YtrA from Planctomycetota is a helix-turn-helix transcriptional repressor. The site considered here spanned several of its helices and the neighbouring loops and strands, mixing small nonpolar side chains with arginines and asparagines.

Target sequence: MHFALHFSNGIPIYEQIVRHIKFAVANGGLVVGEHIPSVREAAAQLAVNPNTVARAYRELQAAGILIPIRGTGLAVTPEAPQRCRSERLELIRDRLRSVLSEARQNEITPEEIRQLVESELLRFA

Starting minibinder, 63 residues: SPEAIEAEAEFDFLLIAFVGAMQNGDKKAAIEIYEKIAKMLREEGDEKMLRFFKNDHEKFLAQ

The predicted pose of the binder on its target:
């Protein structure tokens, strides 16, 4: 498990770990039934306190993303891909709401916003 | 090895439960789980990890 942690961006480290794993599940980097690194392995790889990793793993279990497999460790659940994709769409919607709020504050009209969105979608269609 | 994989899975289970007990304020459960973790770490000879857990546990109990 190797990804960049940001120690001063205001997001708790355990939450960054949760987000990374959810993103990997949503984009196919972690598949159903795949085992993630143990708490001690992840803590060593990320150079963080094992309690921080354990908290992240506990949250992922509570969210139905990981399940303990007796004698083996934690694995990605069958429900995880759908749950992570739904959450990803919700995160995108939240970012869109933020952008629209800024546009409103700068007196950008809904019609202007619609034209911007259509232009961007044509670039990536 | 199967034995090493099983031991790591047991440690993960205990540590996740320990964090849960601390988050819930359940000092009795946290003490019981800590003793199991400490025993495993002593048997493995992982004194650095044991020192980390000792410090965290003492801070939790002092609250």
């Amino acid at each position: 498990m190797h990804f960049a942690l940001h120690f001063s961006n205001g997001i708790p480290i355990y939450e960054q770990i949760v987000r990374h794993i959810k993103f990997a599940v949503a984009n196919g980097g972690l598949v159903v039934g795949e085992h993630i690194p143990s708490v001690r392995e992840a803590a060593a790889q990320l150079a963080v306190n094992p309690n921080t990793v354990a908290r992240a793993y506990r949250e992922l279990q509570a969210a139905g993303i990981l399940i303990p497999i007796r004698g083996t460790g934690l694995a990605v659940t069958p429900e995880a891909p759908q749950r992570c994709r739904s959450e990803r769409l919700e995160l995108i919607r939240d970012r869109l709401r933020s952008v629209l709020s800024e546009a409103r504050q700068n007196e950008i009209t809904p019609e202007e916003i619609r034209q911007l969105v259509e232009s961007e979608l044509l670039r990536f269609a | 090895s199967p034995e090493a994989i099983e031991a790591e899975a047991e440690f993960d289970f205990l540590l996740i439960a320990f964090v849960g007990a601390m988050q819930n304020g359940d000092k009795k459960a946290a003490i019981e789980i800590y003793e199991k973790i400490a025993k495993m770490l002593r048997e493995e000879g992982d004194e650095k990890m044991l020192r980390f857990f000792k410090n965290d546990h003492e801070k939790f109990l002092a609250q």

Binding was never measured, and every structure and outcome below was computed.

At the start, binder helix 1 supplied most of the interface. Its Glu8 formed a salt bridge with target Arg40, Asp12 hydrogen-bonded to the backbone of target Val39, and Leu15, Ile16 and Val19 gathered around target Ala54. Each round made replacements in the best design so far, called the reference.

The first round introduced G20I, which read as a large loss in predicted affinity. Gly20, in binder helix 1, had only grazed target Arg58, and the variant could not be placed reliably. A branched side chain may have lacked room there.

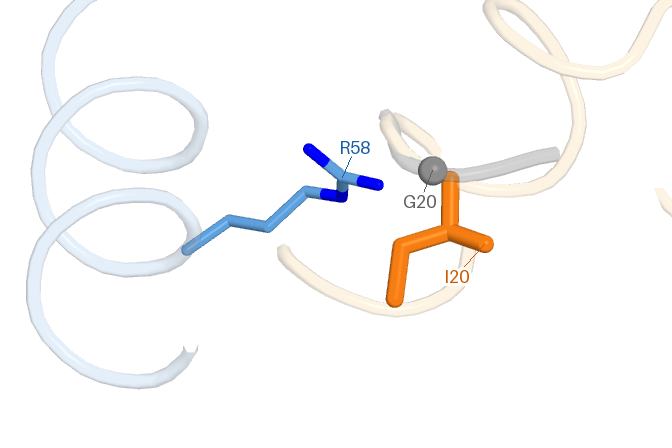
G20I beside target Arg58, with the old side chain gray, the new one orange and target residues blue. Each close-up shows one of several predicted models, with close polar atoms joined by dashes; the description keeps to bonds found in a majority of the models.

For this binder, E6A was predicted to help binding greatly, and it became the reference. Glu6 in helix 1 had scarcely reached target Gly71, whereas alanine rested against it, and binder Phe13 gained contacts with target Pro68, Gly73 and Leu74. A small, uncharged residue plausibly let the helix settle closer to the target loop.

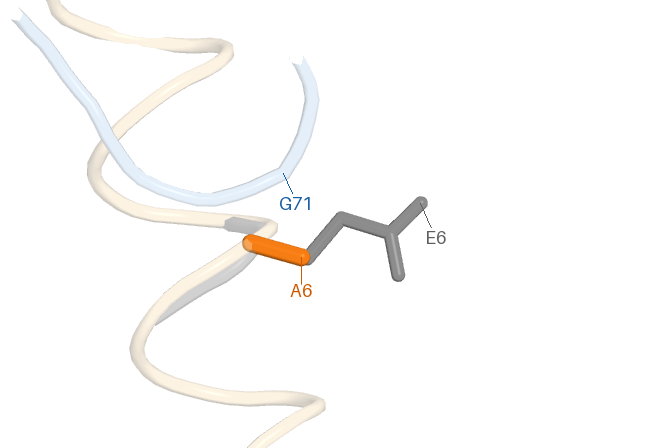
E6A beside target Gly71.

The predicted binding outlook for E8D+D46E was strongly negative. Binder Glu8 had bonded to target Ser38 and Arg40, while the binder's loop residue Asp46 only brushed that arginine. No dependable complex emerged although both charges were retained, suggesting that side-chain length mattered at one or both positions.

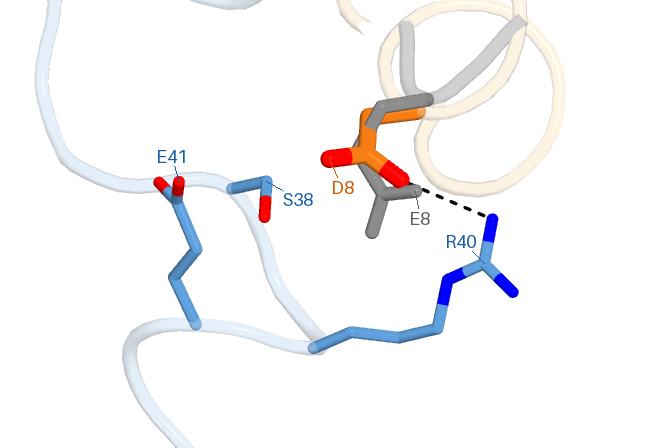
E8D with target Ser38, Arg40 and Glu41.

According to the model, A9Q+I16Y likely diminished binding sharply. Binder Ala9 had lain against target Gly71 and Thr72, and glutamine instead hydrogen-bonded to the target backbone at Ile69 and Gly71. Binder Tyr16 kept isoleucine's contacts with target Ala54, Tyr57 and Arg58, adding Val39 and a hydrogen bond to Gln61. However, binder Ala6, Asp12 and Phe13 each lost some packing, so the larger residues may have displaced the helix.

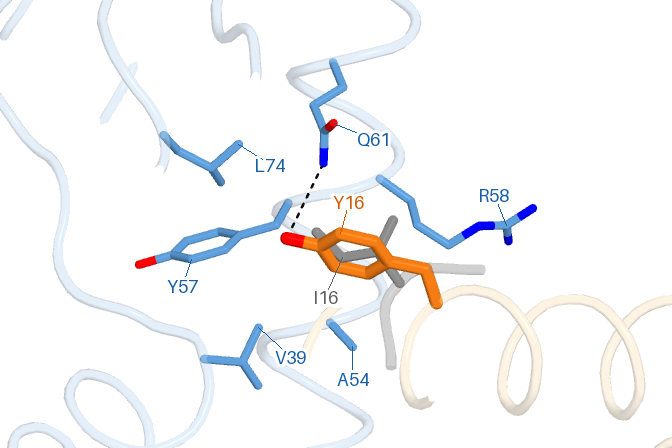
I16Y among target Val39, Ala54, Tyr57, Arg58 and Gln61.

The reading on E8V+F52H was a probable loss in modelled affinity. Valine gave up binder Glu8's bonds to target Ser38 and Arg40. In binder helix 3, His52 hydrogen-bonded to target Asn49, which phenylalanine had hardly reached, and binder Asp46 paired with target Arg40. These gains apparently did not make up for the missing glutamate.

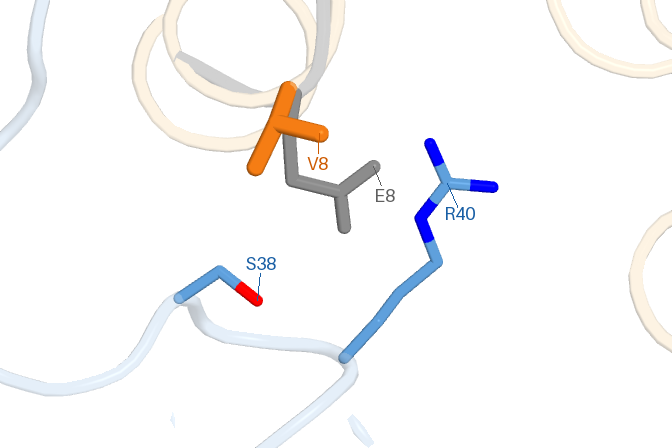
E8V with target Ser38 and Arg40.

In this binder, A6G+E8D was expected to hinder binding severely. It removed the methyl group lying against target Gly71 and shortened the acid reaching target Ser38 and Arg40, leaving no trustworthy pose. Glycine can also loosen a helix, but the two effects were not separated.

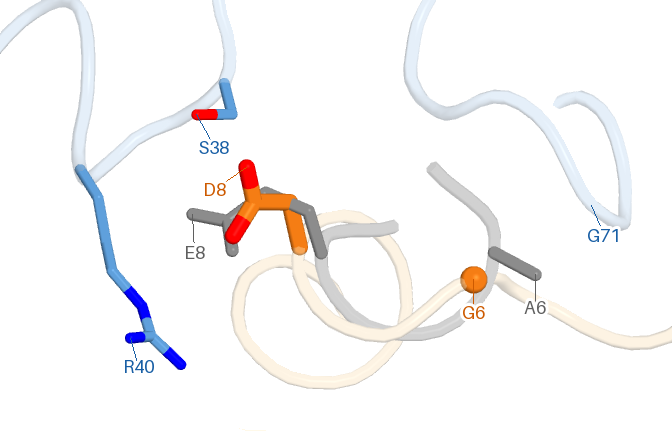
A6G+E8D with target Ser38, Arg40 and Gly71.

For F11A, the predicted binding outlook was neutral. Phe11 in binder helix 1 had leaned on target Arg40, which alanine hardly met, but binder Leu15 took up contact with that arginine. Binder Phe13 also lost packing on the target strands without evident cost, so those contacts alone may not explain the benefit of E6A. The reference was kept.

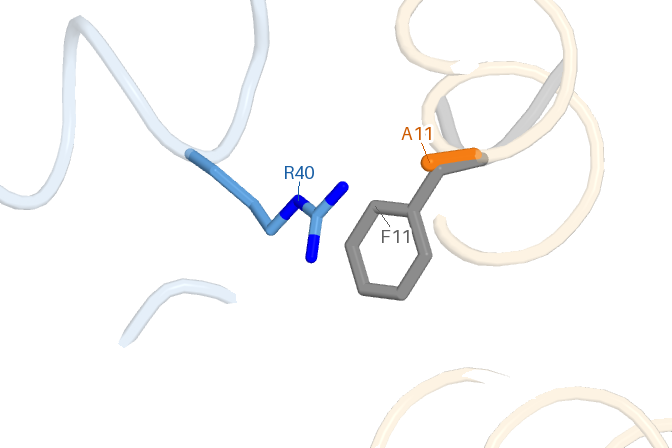
F11A beside target Arg40.

The model indicated that I16Y+V19T likely weakened binding greatly. Binder Ile16 and Val19 had covered a target helix from Asn51 to Arg58, and the variant found no convincing position. Tyrosine had now appeared in two poor variants, consistent with excess bulk, though it was never tested alone.

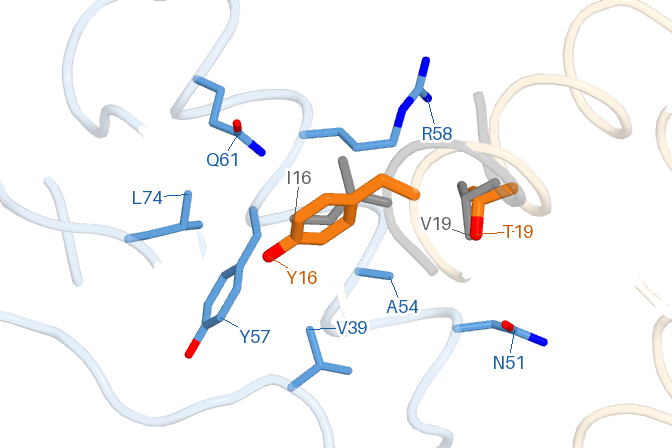
I16Y+V19T with target Asn51, Ala54, Tyr57 and Arg58.

E8T+D12T read as a steep fall in predicted affinity. It removed both binder acids that had gripped target Ser38, Val39 and Arg40, and the resulting pose was uncertain. Threonine, short and neutral, probably could reproduce neither the salt bridge nor the carboxylate's hold on the backbone.

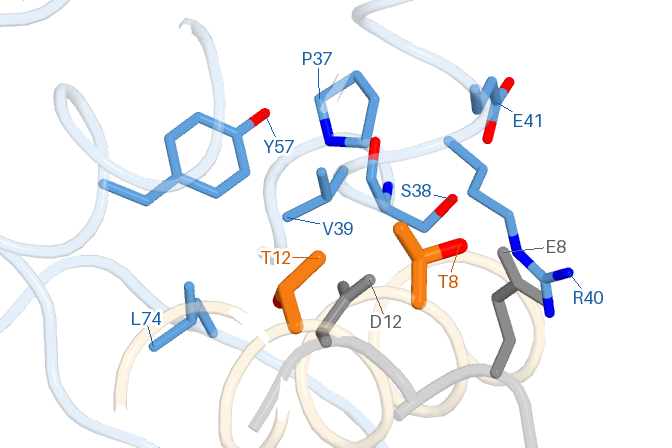
E8T+D12T, laid onto the earlier design's pose, with target Ser38, Val39 and Arg40.

For this binder, F11M was computed to be binding-neutral and was not retained. Methionine lay against target Arg40 as phenylalanine had, and either nonpolar side chain can cover an arginine's aliphatic stem. Elsewhere, binder Ile16 and Val19 gained contacts while Ala6 and Phe13 lost some.

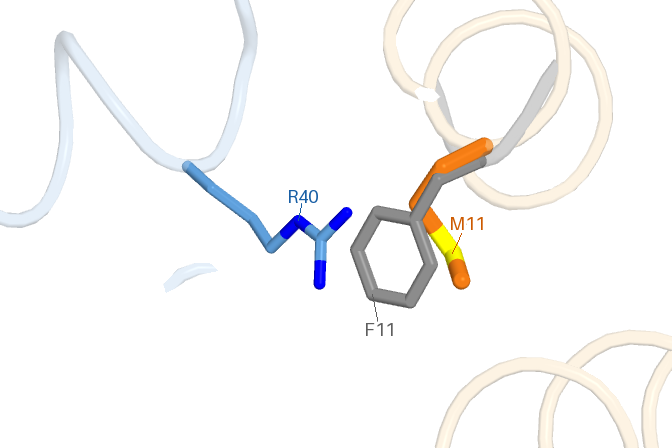
F11M beside target Arg40.

The modelled binding outlook for F13E+G20E was negative. Phe13 in binder helix 1 had covered target Pro68, Ile69, Gly73 and Leu74, whereas glutamate only skimmed the proline, as might be expected of a charge facing a nonpolar patch. Binder Glu20 did rest against target Arg58, so that position could accommodate at least a flexible side chain.

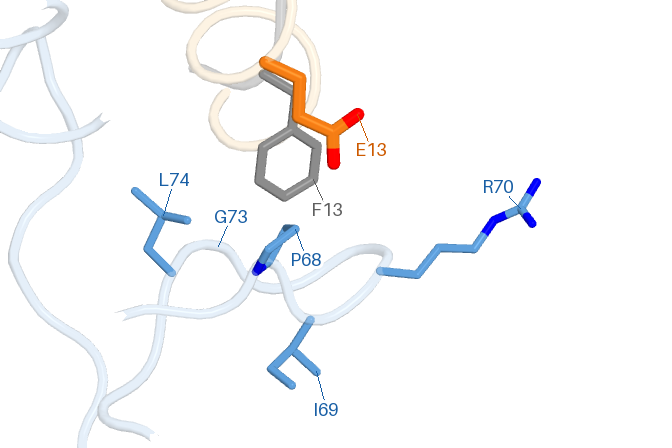
F13E with target Pro68, Ile69, Gly73 and Leu74.

By the model's account, F13M+I16Q likely diminished binding substantially. Binder Met13 kept little of the ring's contact with the target's Pro68 patch. Binder Gln16 hydrogen-bonded to target Gln61 but no longer met Tyr57, suggesting that a polar bond was a poor exchange for nonpolar packing.

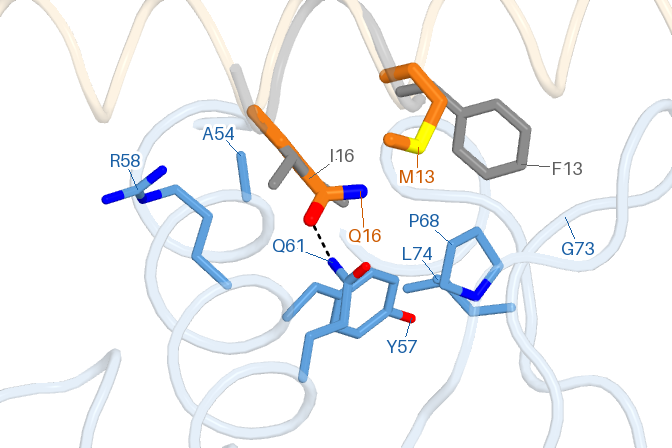
F13M+I16Q with target Tyr57, Gln61, Pro68 and Leu74.

V19S probably made no real difference to predicted affinity, and the reference stood. Binder Val19 had touched target Asn51 and Arg55, while serine sat against target Ala54, which binder Leu15 and Ile16 no longer contacted. This part of the interface seemed to tolerate some rearrangement.

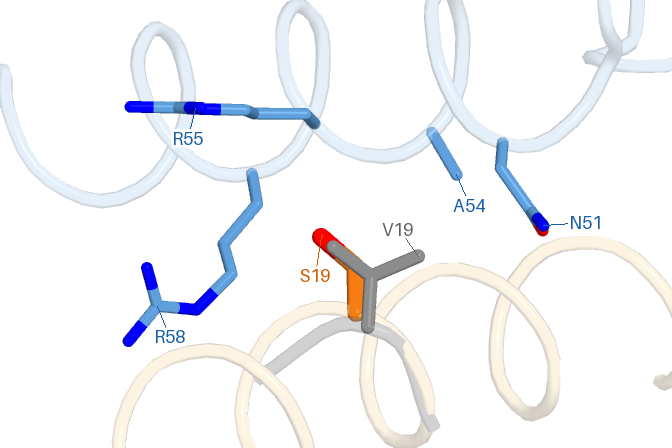
V19S with target Asn51, Ala54, Arg55 and Arg58.

In this binder, D12L+I16A was predicted to hinder binding severely. Binder Asp12 had hydrogen-bonded to the backbone of target Val39, and binder Ile16 had filled the space by target Ala54, Tyr57 and Arg58. The variant had no well-defined placement. A leucine side chain cannot accept that hydrogen bond and alanine covers far less surface, so either replacement could have been responsible.

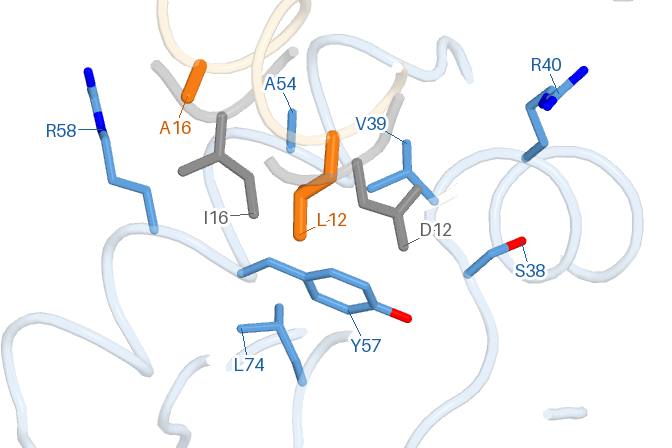
D12L+I16A with target Ser38, Val39, Ala54, Tyr57 and Arg58.

The computed binding outlook for F13W+M49T was positive, and the pair joined E6A in the reference. Binder Trp13 kept target Pro68 and reached Arg70 in place of Ile69, Gly73 and Leu74, while binder Glu10 gained a salt bridge to the same arginine. Thr49 in binder helix 3 met target Pro50 as methionine had. A broad indole ring suits both proline and arginine, but neither replacement could be credited alone.

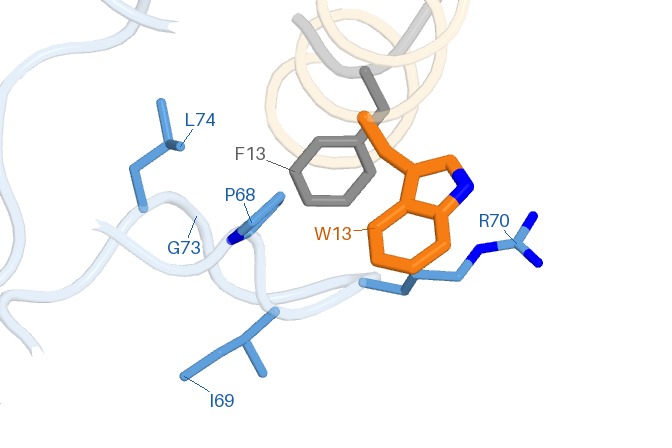
F13W with target Pro68, Ile69, Arg70, Gly73 and Leu74.

According to the model, F11M+F53V likely enhanced binding, and both replacements were carried forward. Binder Met11 preserved the contact with target Arg40. Phe53 in binder helix 3 had pressed on target Pro50, Asn51 and Ala54, whereas valine merely grazed Asn51. The smaller residue may have made room for helix 1, since binder Ile16 and Val19 regained target Ala54 and Asn51, respectively, although the contacts with target Arg70 disappeared. F11M alone had been neutral, which pointed toward F53V, but that comparison involved an earlier reference.

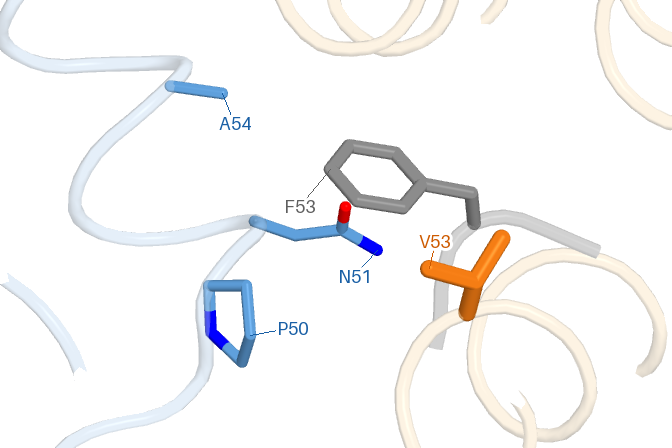
F53V with target Pro50, Asn51 and Ala54.

M11G+D46T read as a large loss in expected affinity. Binder Met11 had rested on target Arg40, and binder Asp46 now formed a salt bridge with it in the reference. Without them, no reliable complex was obtained. Because alanine had earlier been tolerated at position 11, a glycine-weakened helix or the lost charge seemed likelier causes than lost bulk.

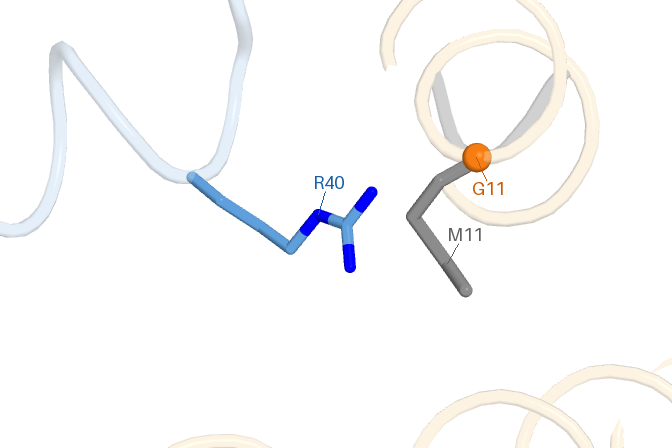
M11G beside target Arg40.

For this binder, Q23M+F52I was predicted to be binding-neutral, leaving the reference unchanged. Met23 in binder helix 1 stayed against target Arg55 but gave up glutamine's hydrogen bond to Arg58. Binder Ile52 covered target Asn49 and Pro50 as phenylalanine had, while binder Thr49 lost contact with that proline. Neither the hydrogen bond nor the aromatic ring appeared essential.

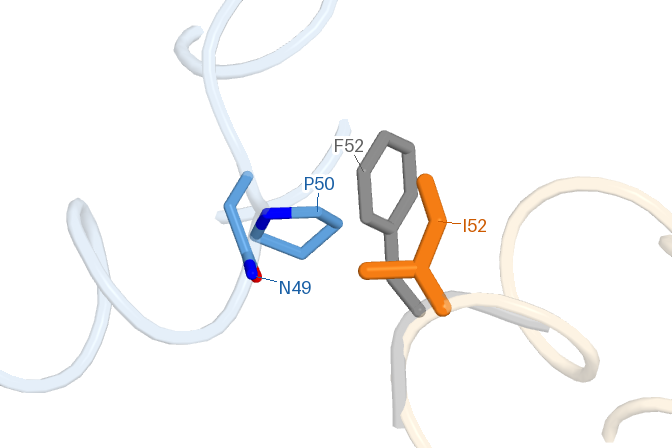
F52I with target Asn49 and Pro50.

The modelled binding outlook for F18D was neutral, and the replacement was not adopted. Phe18 in binder helix 1 had only brushed target Asn51, and aspartate made no lasting contact with the target, while binder Ile16 gained one with target Val39. The position probably contributed too little to the interface for even this drastic change to register.

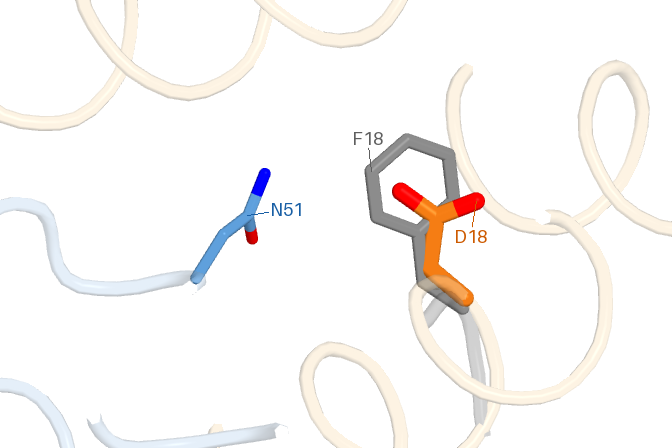
F18D beside target Asn51.

The best design overall carried E6A+F11M+F13W+M49T+F53V. Its interface was modelled with confidence, and it was predicted to bind far better than the starting minibinder.

Final sequence: SPEAIAAEAEMDWLLIAFVGAMQNGDKKAAIEIYEKIAKMLREEGDEKTLRFVKNDHEKFLAQ

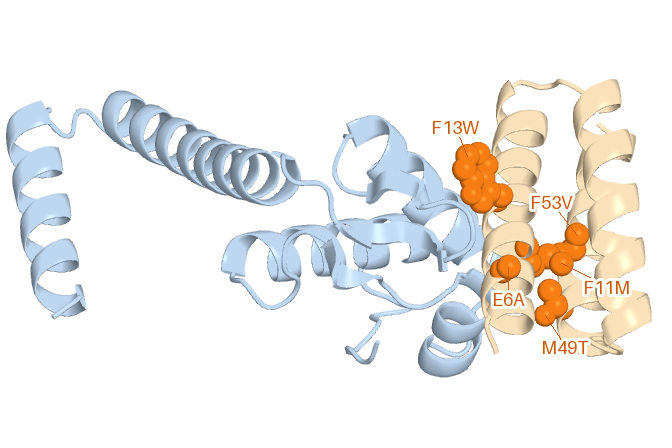
The whole final complex, with the target pale blue, the binder pale orange and the side chains that differ from the start as orange spheres.

Taken together, the predictions favored a binder that anchored helix 1 with acids at target Ser38, Val39 and Arg40. Binder Glu8 reached the serine and arginine, Asp12 held the valine's backbone, and Glu44 and Asp46 added salt bridges to the arginine. Nonpolar packing completed the core of the interface, with binder Ile16 against target Ala54, Tyr57 and Arg58, an aromatic ring at binder position 13 over target Pro68, and alanines at binder positions 6 and 9 near target Gly71. In binder helix 3, Asp56 bonded to target Asn49 and Asn51, and smaller residues at positions 49 and 53 accompanied predicted gains, though only in paired replacements.

Binder positions 11, 18, 19, 23 and 52 each tolerated some change. The predictions disfavored isoleucine at position 20, as well as variants that shortened or neutralized Glu8, replaced Asp12, Ile16 or Asp46, removed the ring at position 13, or introduced glycine into helix 1, although all of the latter changes came in pairs. New hydrogen bonds did not appear to compensate for disturbing the acidic anchor or the close nonpolar fit.